The starting design was a 73-residue, three-helix minibinder against a YppF-like protein from Bacillaceae.

Target sequence: MLVEGLIHHFQLVKKRTPLNVNELLDYIQKSYIYGELSIVEYKKHFFELNKLGAEKPISFFENIRSLDFENAN

Starting sequence: PSKLEKLFEKVDKIFEKNISPGISDKELEKIEKKAEKVIQKFLEEQGVSKELSKILKREIIAEFLPKYILKNQ

Predicted structure:
């Protein structure tokens, strides 16, 4: 039910079905980063997906990696 | 260590000292805000725009939070 709602939300935003639970984990991390989930909601979804066998995603420093932060300016 | 690595160490220490198994939702939100203040100060010192800072704060939090929100046994 919680996961079903998350899959539905994924489908509305991405316009496709998620490939697996790891893709859902990446989705909730991104949803938190862009302010669509609170930290409390992120924690709850993380626990649910972890129970289903989702593994910790590869580091998701998309915006930091696109900028060389040794000296940002 | 680089300035960015020093920031990451500060965020990791904040979570290590303050997040435990069974942390309440309210306490988790307080710790999120504490980490955001530290990250925001750093990003302002580096000249990062407010818009990008909003995203980067959450990216950094999302990198370090999972290892402390899972149950430690």
């Amino acid at each position: 039910m919680l996961v079903e709602g998350l899959i539905h939300h994924f489908q509305l935003v991405k316009k496709r079905t998620p490939l697996n639970v790891n893709e859902l984990l990446d989705y909730i991390q991104k949803s938190y980063i862009y302010g669509e989930l609170s930290i409390v909601e992120y924690k709850k979804h993380f626990f649910e997906l972890n129970k289903l066998g989702a593994e910790k995603p590869i580091s998701f420093f998309e915006n930091i990696r696109s900028l060389d932060f040794e000296n940002a300016n | 260590p680089s300035k960015l690595e020093k920031l990451f160490e500060k965020v990791d220490k904040i979570f290590e000292k303050n997040i435990s198994p069974g942390i309440s939702d309210k306490e988790l939100e307080k710790i999120e805000k504490k980490a955001e203040k530290v990250i925001q100060k750093f990003l302002e010192e580096q000249g990062v725009s407010k818009e990008l800072s909003k995203i980067l704060k959450r990216e950094i939090i999302a990198e370090f939070l999972p290892k402390y929100i899972l149950k430690n046994q």

Helix 3 made most of the contacts. Its Arg58 hydrogen-bonded to the backbone of target Tyr32 and Leu37, while its far end lay against target Phe46. Helix 2 rested on target Ile39, Val40 and Lys43, and helix 1 met target Phe61, Ile64 and Phe69.

All structures and binding outcomes here were computed, not measured. Each candidate was made from, and compared with, the best design so far, called the parent. Residues belong to the binder unless marked as the target's.

## Candidate 1

For P1S with P66N, predicted binding was higher. Asn66 kept proline's contact with target Phe46 and added a hydrogen bond to target Tyr42, while Ser1 only grazed target Asp68 and Phe69. The new bond and the removal of a helical proline plausibly helped, though neither swap was tested alone. This candidate became the parent.

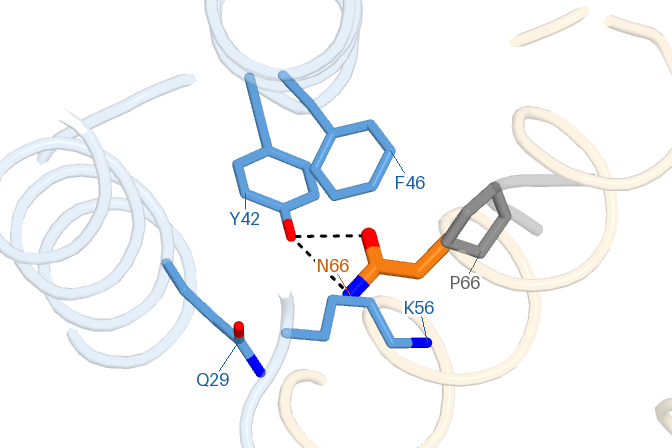
P66N (old side chain gray, new orange) with target Gln29, Tyr42, Phe46 and Lys56 (blue). The close-ups each come from a single predicted structure, whose polar contacts are dashed; a bond that most other predictions lack is treated as absent in the text.

## Candidate 2

With L43F and Q46K in place, the binder matched the parent in predicted binding. The larger Phe43 reached target Phe69, which leucine had not, while position 46 stayed out of contact. Neither swap was kept.

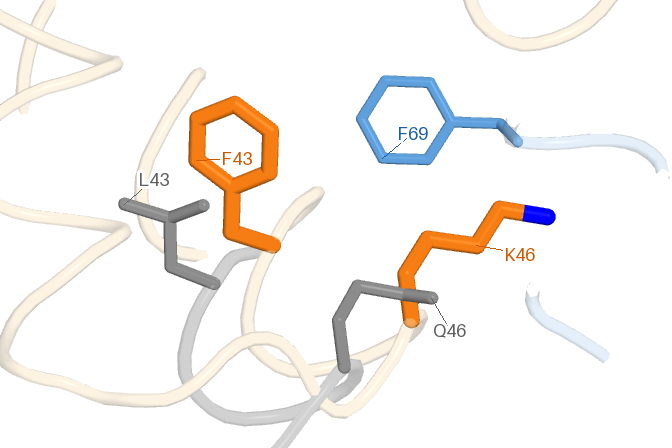
L43F and Q46K with target Phe69.

## Candidate 3

The computed verdict on L4I with F8L was unchanged binding. Ile4 still met target Ile64 and added target Asp68; Leu8 held target Phe61 but lost target Ile64. Helix 1 seemed to accept other hydrophobic shapes, and the parent stayed.

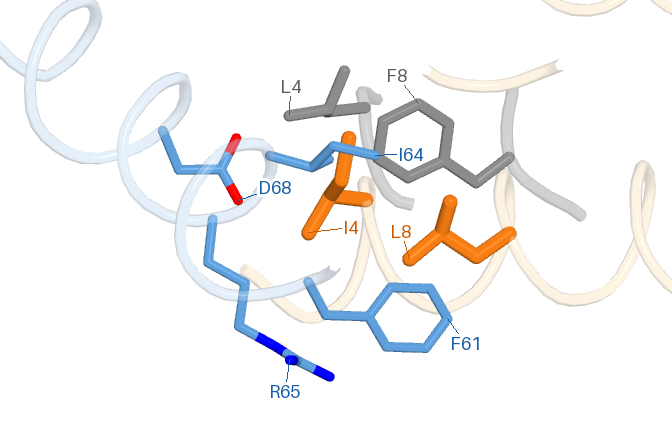
L4I and F8L with target Phe61, Ile64, Arg65 and Asp68.

## Candidate 4

E29A, when placed in the parent, left predicted binding where it was. Glu29 had rested against target Val40, whereas alanine merely brushed target Ile39, suggesting that the old contact contributed little.

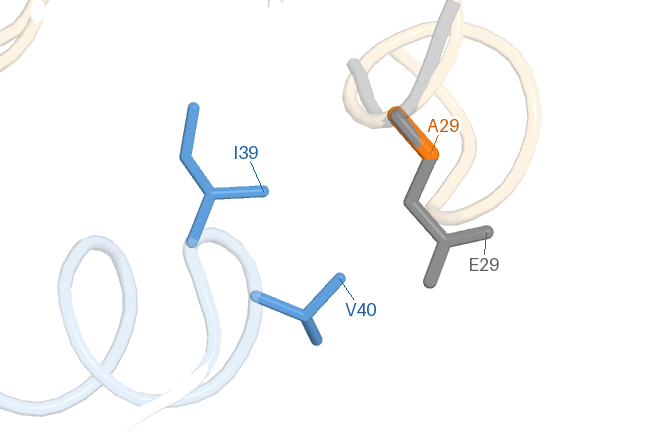
E29A with target Ile39 and Val40.

## Candidate 5

On I19L with Q46K, the prediction was that binding stayed put. Loop position 19 remained off the interface, and Lys46 gained a contact with target Asn71. The parent was retained.

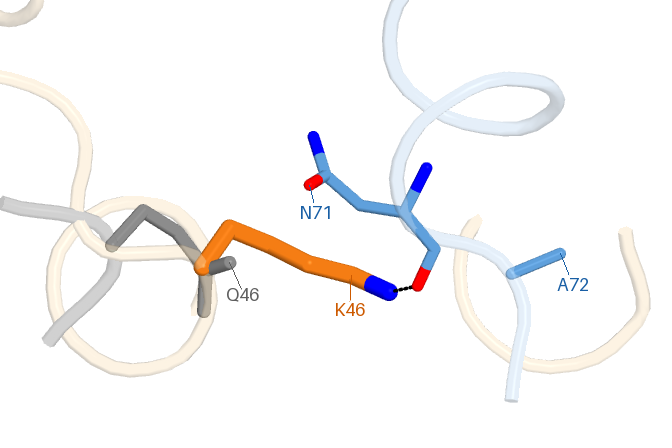
Q46K with target Asn71 and Ala72.

## Candidate 6

With R58M in place, modelled binding stayed level. Methionine gave up arginine's hydrogen bonds to the target backbone but still lay against target Tyr32 and Ile33. A long, neutral side chain apparently sufficed, though the parent kept Arg58.

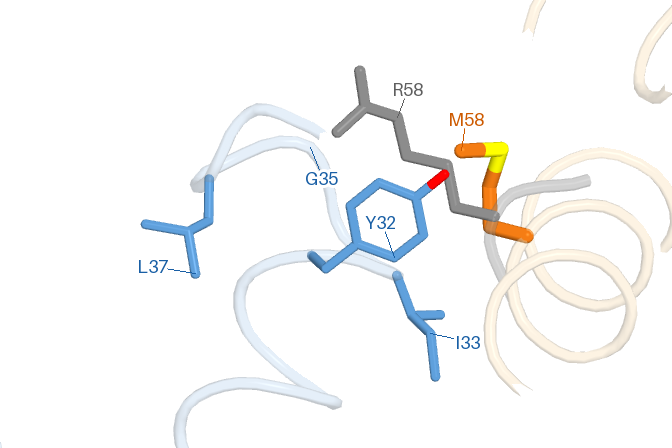
R58M with target Tyr32, Ile33, Gly35 and Leu37.

## Candidate 7

For L28V, predicted binding was steady. The shorter valine on helix 2 lost target Val40 but kept target Ile39 and Lys43, which seemed to be enough packing. The swap was set aside.

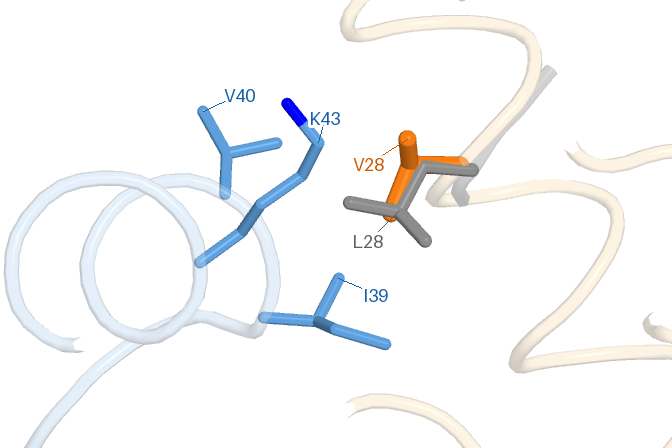
L28V with target Ile39, Val40 and Lys43.

## Candidate 8

With I55A and F64D in place, the binder was predicted to match the parent. Ala55 retained target Tyr34 but lost target Ile33, and Asp64 gave up the aromatic contact with target Phe61. New packing by Leu56 and Glu59 may have compensated. Neither swap was kept.

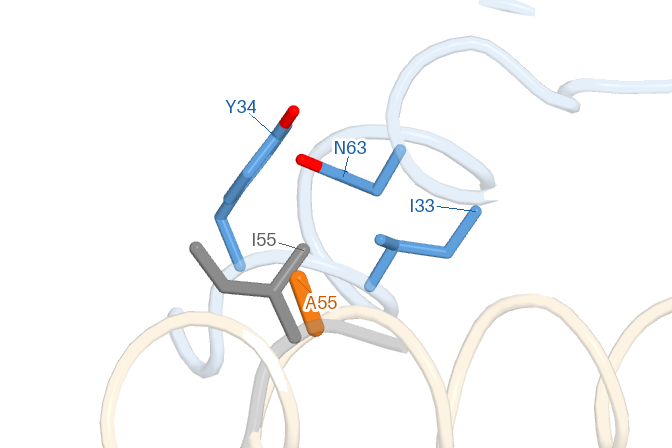
I55A with target Ile33, Tyr34 and Asn63, the old binder overlaid on the new pose.

## Candidate 9

The computed verdict on E63L was unchanged binding. Glu63 had touched target Ser59, Phe60 and Phe61 and hydrogen-bonded to target Gln29 and the backbone of target Phe60. Leucine kept only target Phe61, so those bonds appeared dispensable, perhaps offset by new contacts from Leu56.

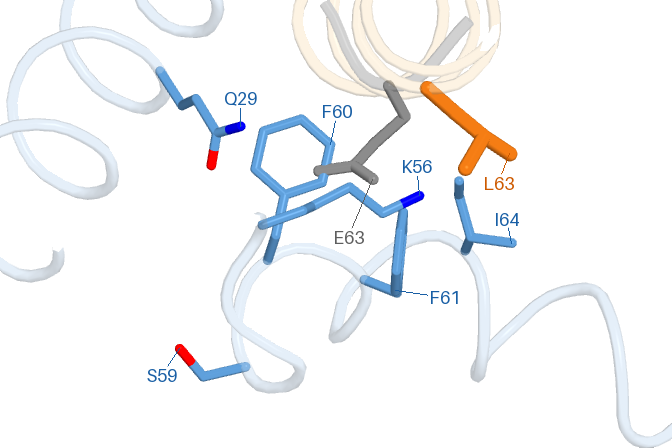
E63L with target Gln29, Lys56, Ser59, Phe60, Phe61 and Ile64.

## Candidate 10

E29Y and Q73W, when placed in the parent, left predicted binding where it was. Tyr29 spread beyond target Val40 to target Ser38 and Ile39. Terminal Trp73 kept target Phe47 and traded a hydrogen bond to target Asn50 for contact with target Lys43. The added bulk was not carried forward.

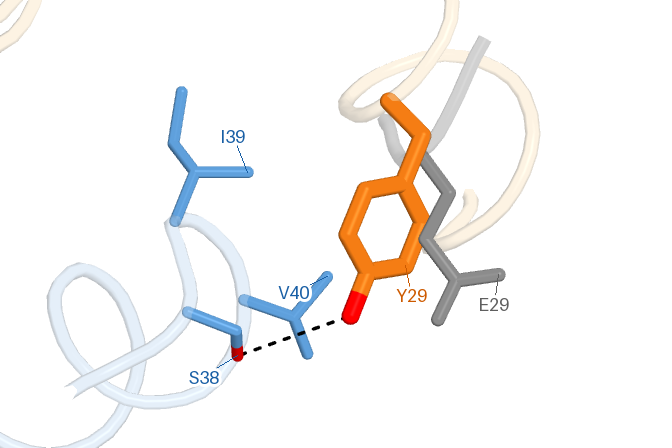
E29Y with target Ser38, Ile39 and Val40.

## Candidate 11

On R58E with E63T, the prediction was that binding went down sharply. Glu58 lost arginine's backbone hydrogen bonds and bonded to target Tyr34 instead, while Thr63 touched only target Phe60. The binder shifted, breaking contacts with target Val40 and bringing Glu59 near the like charge of target Asp26. This pair alone could not show which swap was responsible, and both were dropped.

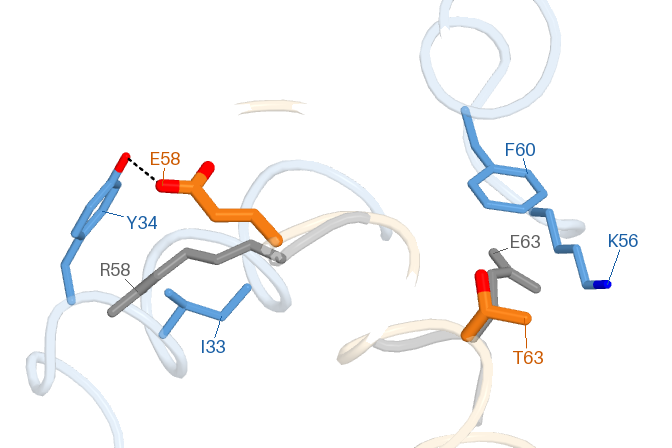
R58E and E63T with target Ile33, Tyr34, Lys56 and Phe60, the old binder overlaid on the new pose.

## Candidate 12

With S2A in place, modelled binding stayed level. Neither serine nor alanine, at the start of helix 1, made lasting contact with the target, and the parent stood.

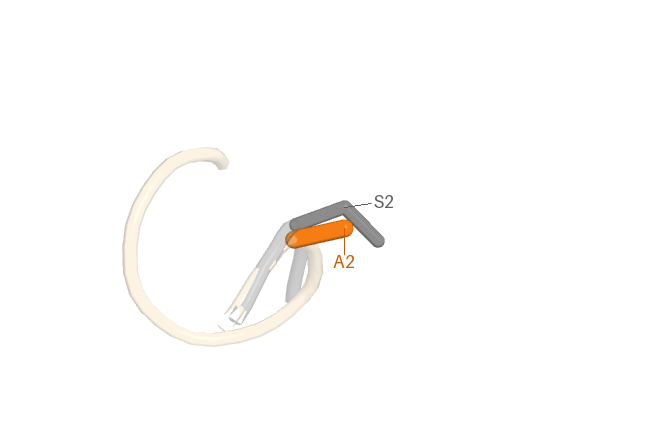
S2A, the old binder overlaid on the new pose, with no target residue close enough to draw.

## Candidate 13

For I60L with Q73A, predicted binding was steady. Position 60 moved from target Phe60 to target Phe61 and Ile64, exchanging one hydrophobic patch for another. Ala73 lost glutamine's contacts with target Phe47 and Asn50, suggesting that the terminus mattered little. Neither swap was kept.

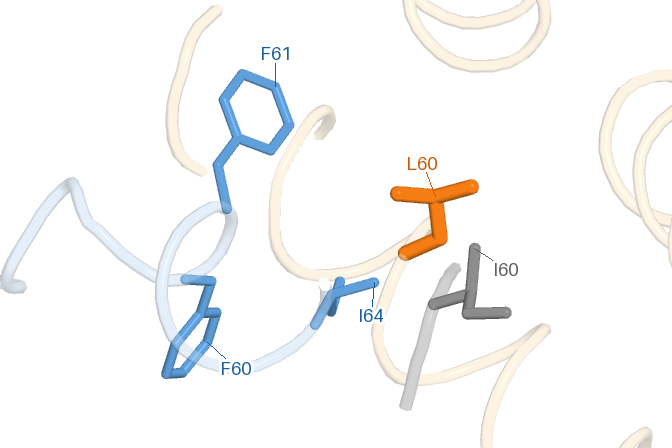
I60L with target Phe60, Phe61 and Ile64.

## Candidate 14

With R58E alone in place, the binder was predicted to underperform the parent by a wide margin. No reliable bound arrangement emerged, so there were no new contacts to read. Arginine had presumably donated its hydrogen bonds to the backbone carbonyls of target Tyr32 and Leu37, whose oxygens would repel a carboxylate. Since methionine was tolerated, negative charge was a likelier cause than the missing bonds.

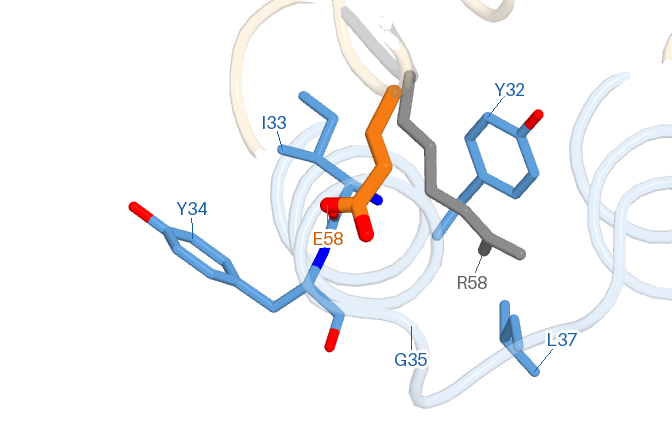
R58E overlaid on the parent's pose, with target Tyr32, Ile33, Tyr34, Gly35 and Leu37.

## Candidate 15

The computed verdict on F8L with L70V was unchanged binding. Leu8 kept target Phe61 but lost target Ile64, and Val70 kept target Phe46 but lost target Lys56. Holding the aromatic partners may have been enough. The parent stayed.

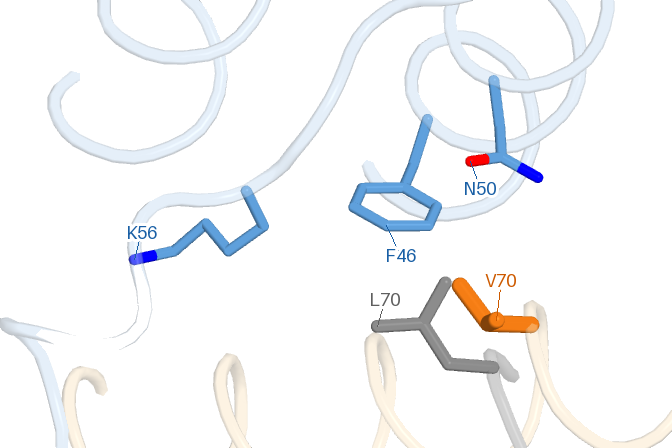
L70V with target Phe46, Asn50 and Lys56.

## Candidate 16

E9M, when placed in the parent, left predicted binding where it was. This helix 1 position had no lasting target contact before or after, and the swap was set aside.

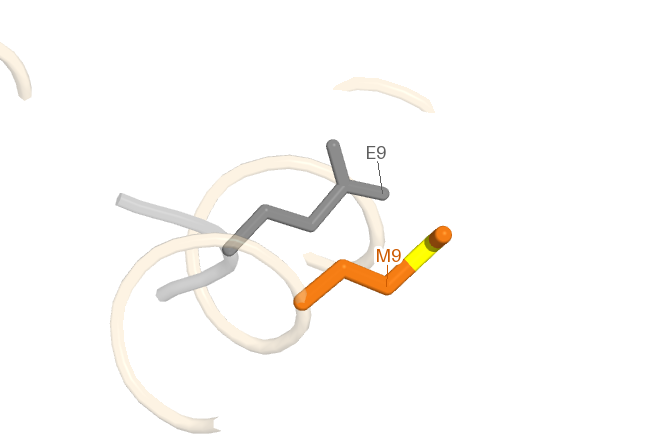
E9M, with no target residue close enough to draw.

## Candidate 17

On E59M, the prediction was that binding went up. Met59 on helix 3 lay against target Ile33 and Phe60, just as glutamate had. The likely benefit was a nonpolar side chain replacing a charge, which is costly to bury beside hydrophobic neighbors. Elsewhere, Phe42 and Leu43 reached target Phe69, and Phe8 reached target Arg65. This candidate became the parent.

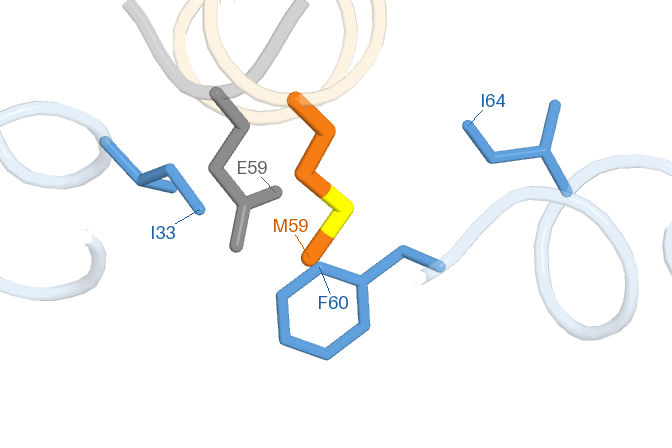
E59M with target Ile33, Phe60 and Ile64.

## Candidate 18

With K34M and L43F in place, modelled binding stayed level. Position 34 remained off the interface, and Phe43 met target Phe69, as leucine now did too. Neither swap was kept.

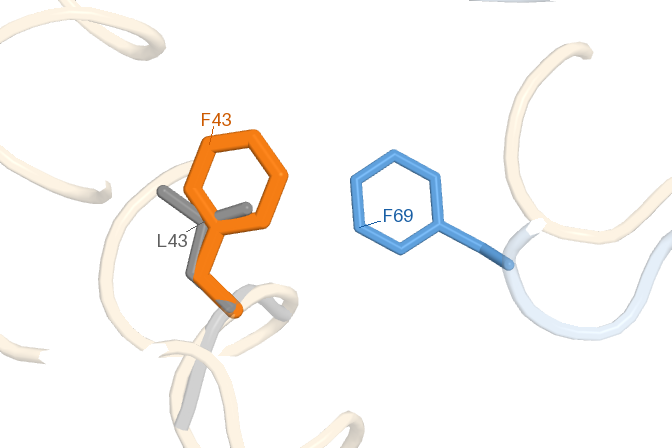
L43F with target Phe69.

## What the predictions favor

Candidate 17 was the best design, carrying P1S, E59M and P66N, and was predicted to bind far better than the start.

Final sequence: SSKLEKLFEKVDKIFEKNISPGISDKELEKIEKKAEKVIQKFLEEQGVSKELSKILKRMIIAEFLNKYILKNQ

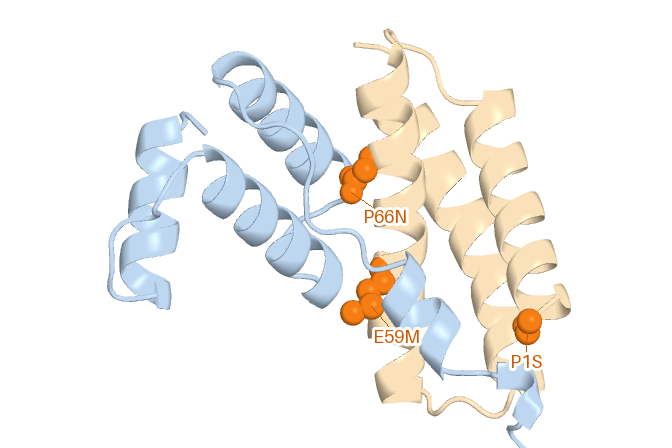
The final complex, target pale blue and binder pale orange, with side chains changed from the start as orange spheres.

The predictions favored an interface carried by helix 3. The clearest gain came from nonpolar methionine at 59, against target Ile33 and Phe60. Asparagine at 66, which in the final design hydrogen-bonded to target Gln29 and Tyr42, also looked suitable, although it arrived together with Ser1. Position 58 suited a long side chain, arginine or methionine, across target Tyr32 and Ile33.

Hydrophobic packing surrounded this core: Leu65, Ile69 and Leu70 covered the patch around target Tyr42 and Phe46, Leu28 met target Ile39, and Leu4 and Phe8 met target Ile64. Conservative swaps at 4, 8, 28 and 70 were tolerated, while candidates with added aromatics at 29, 43 or 73 brought no predicted gain. The change to avoid was negative charge at 58, as both candidates with glutamate there were predicted to bind far worse.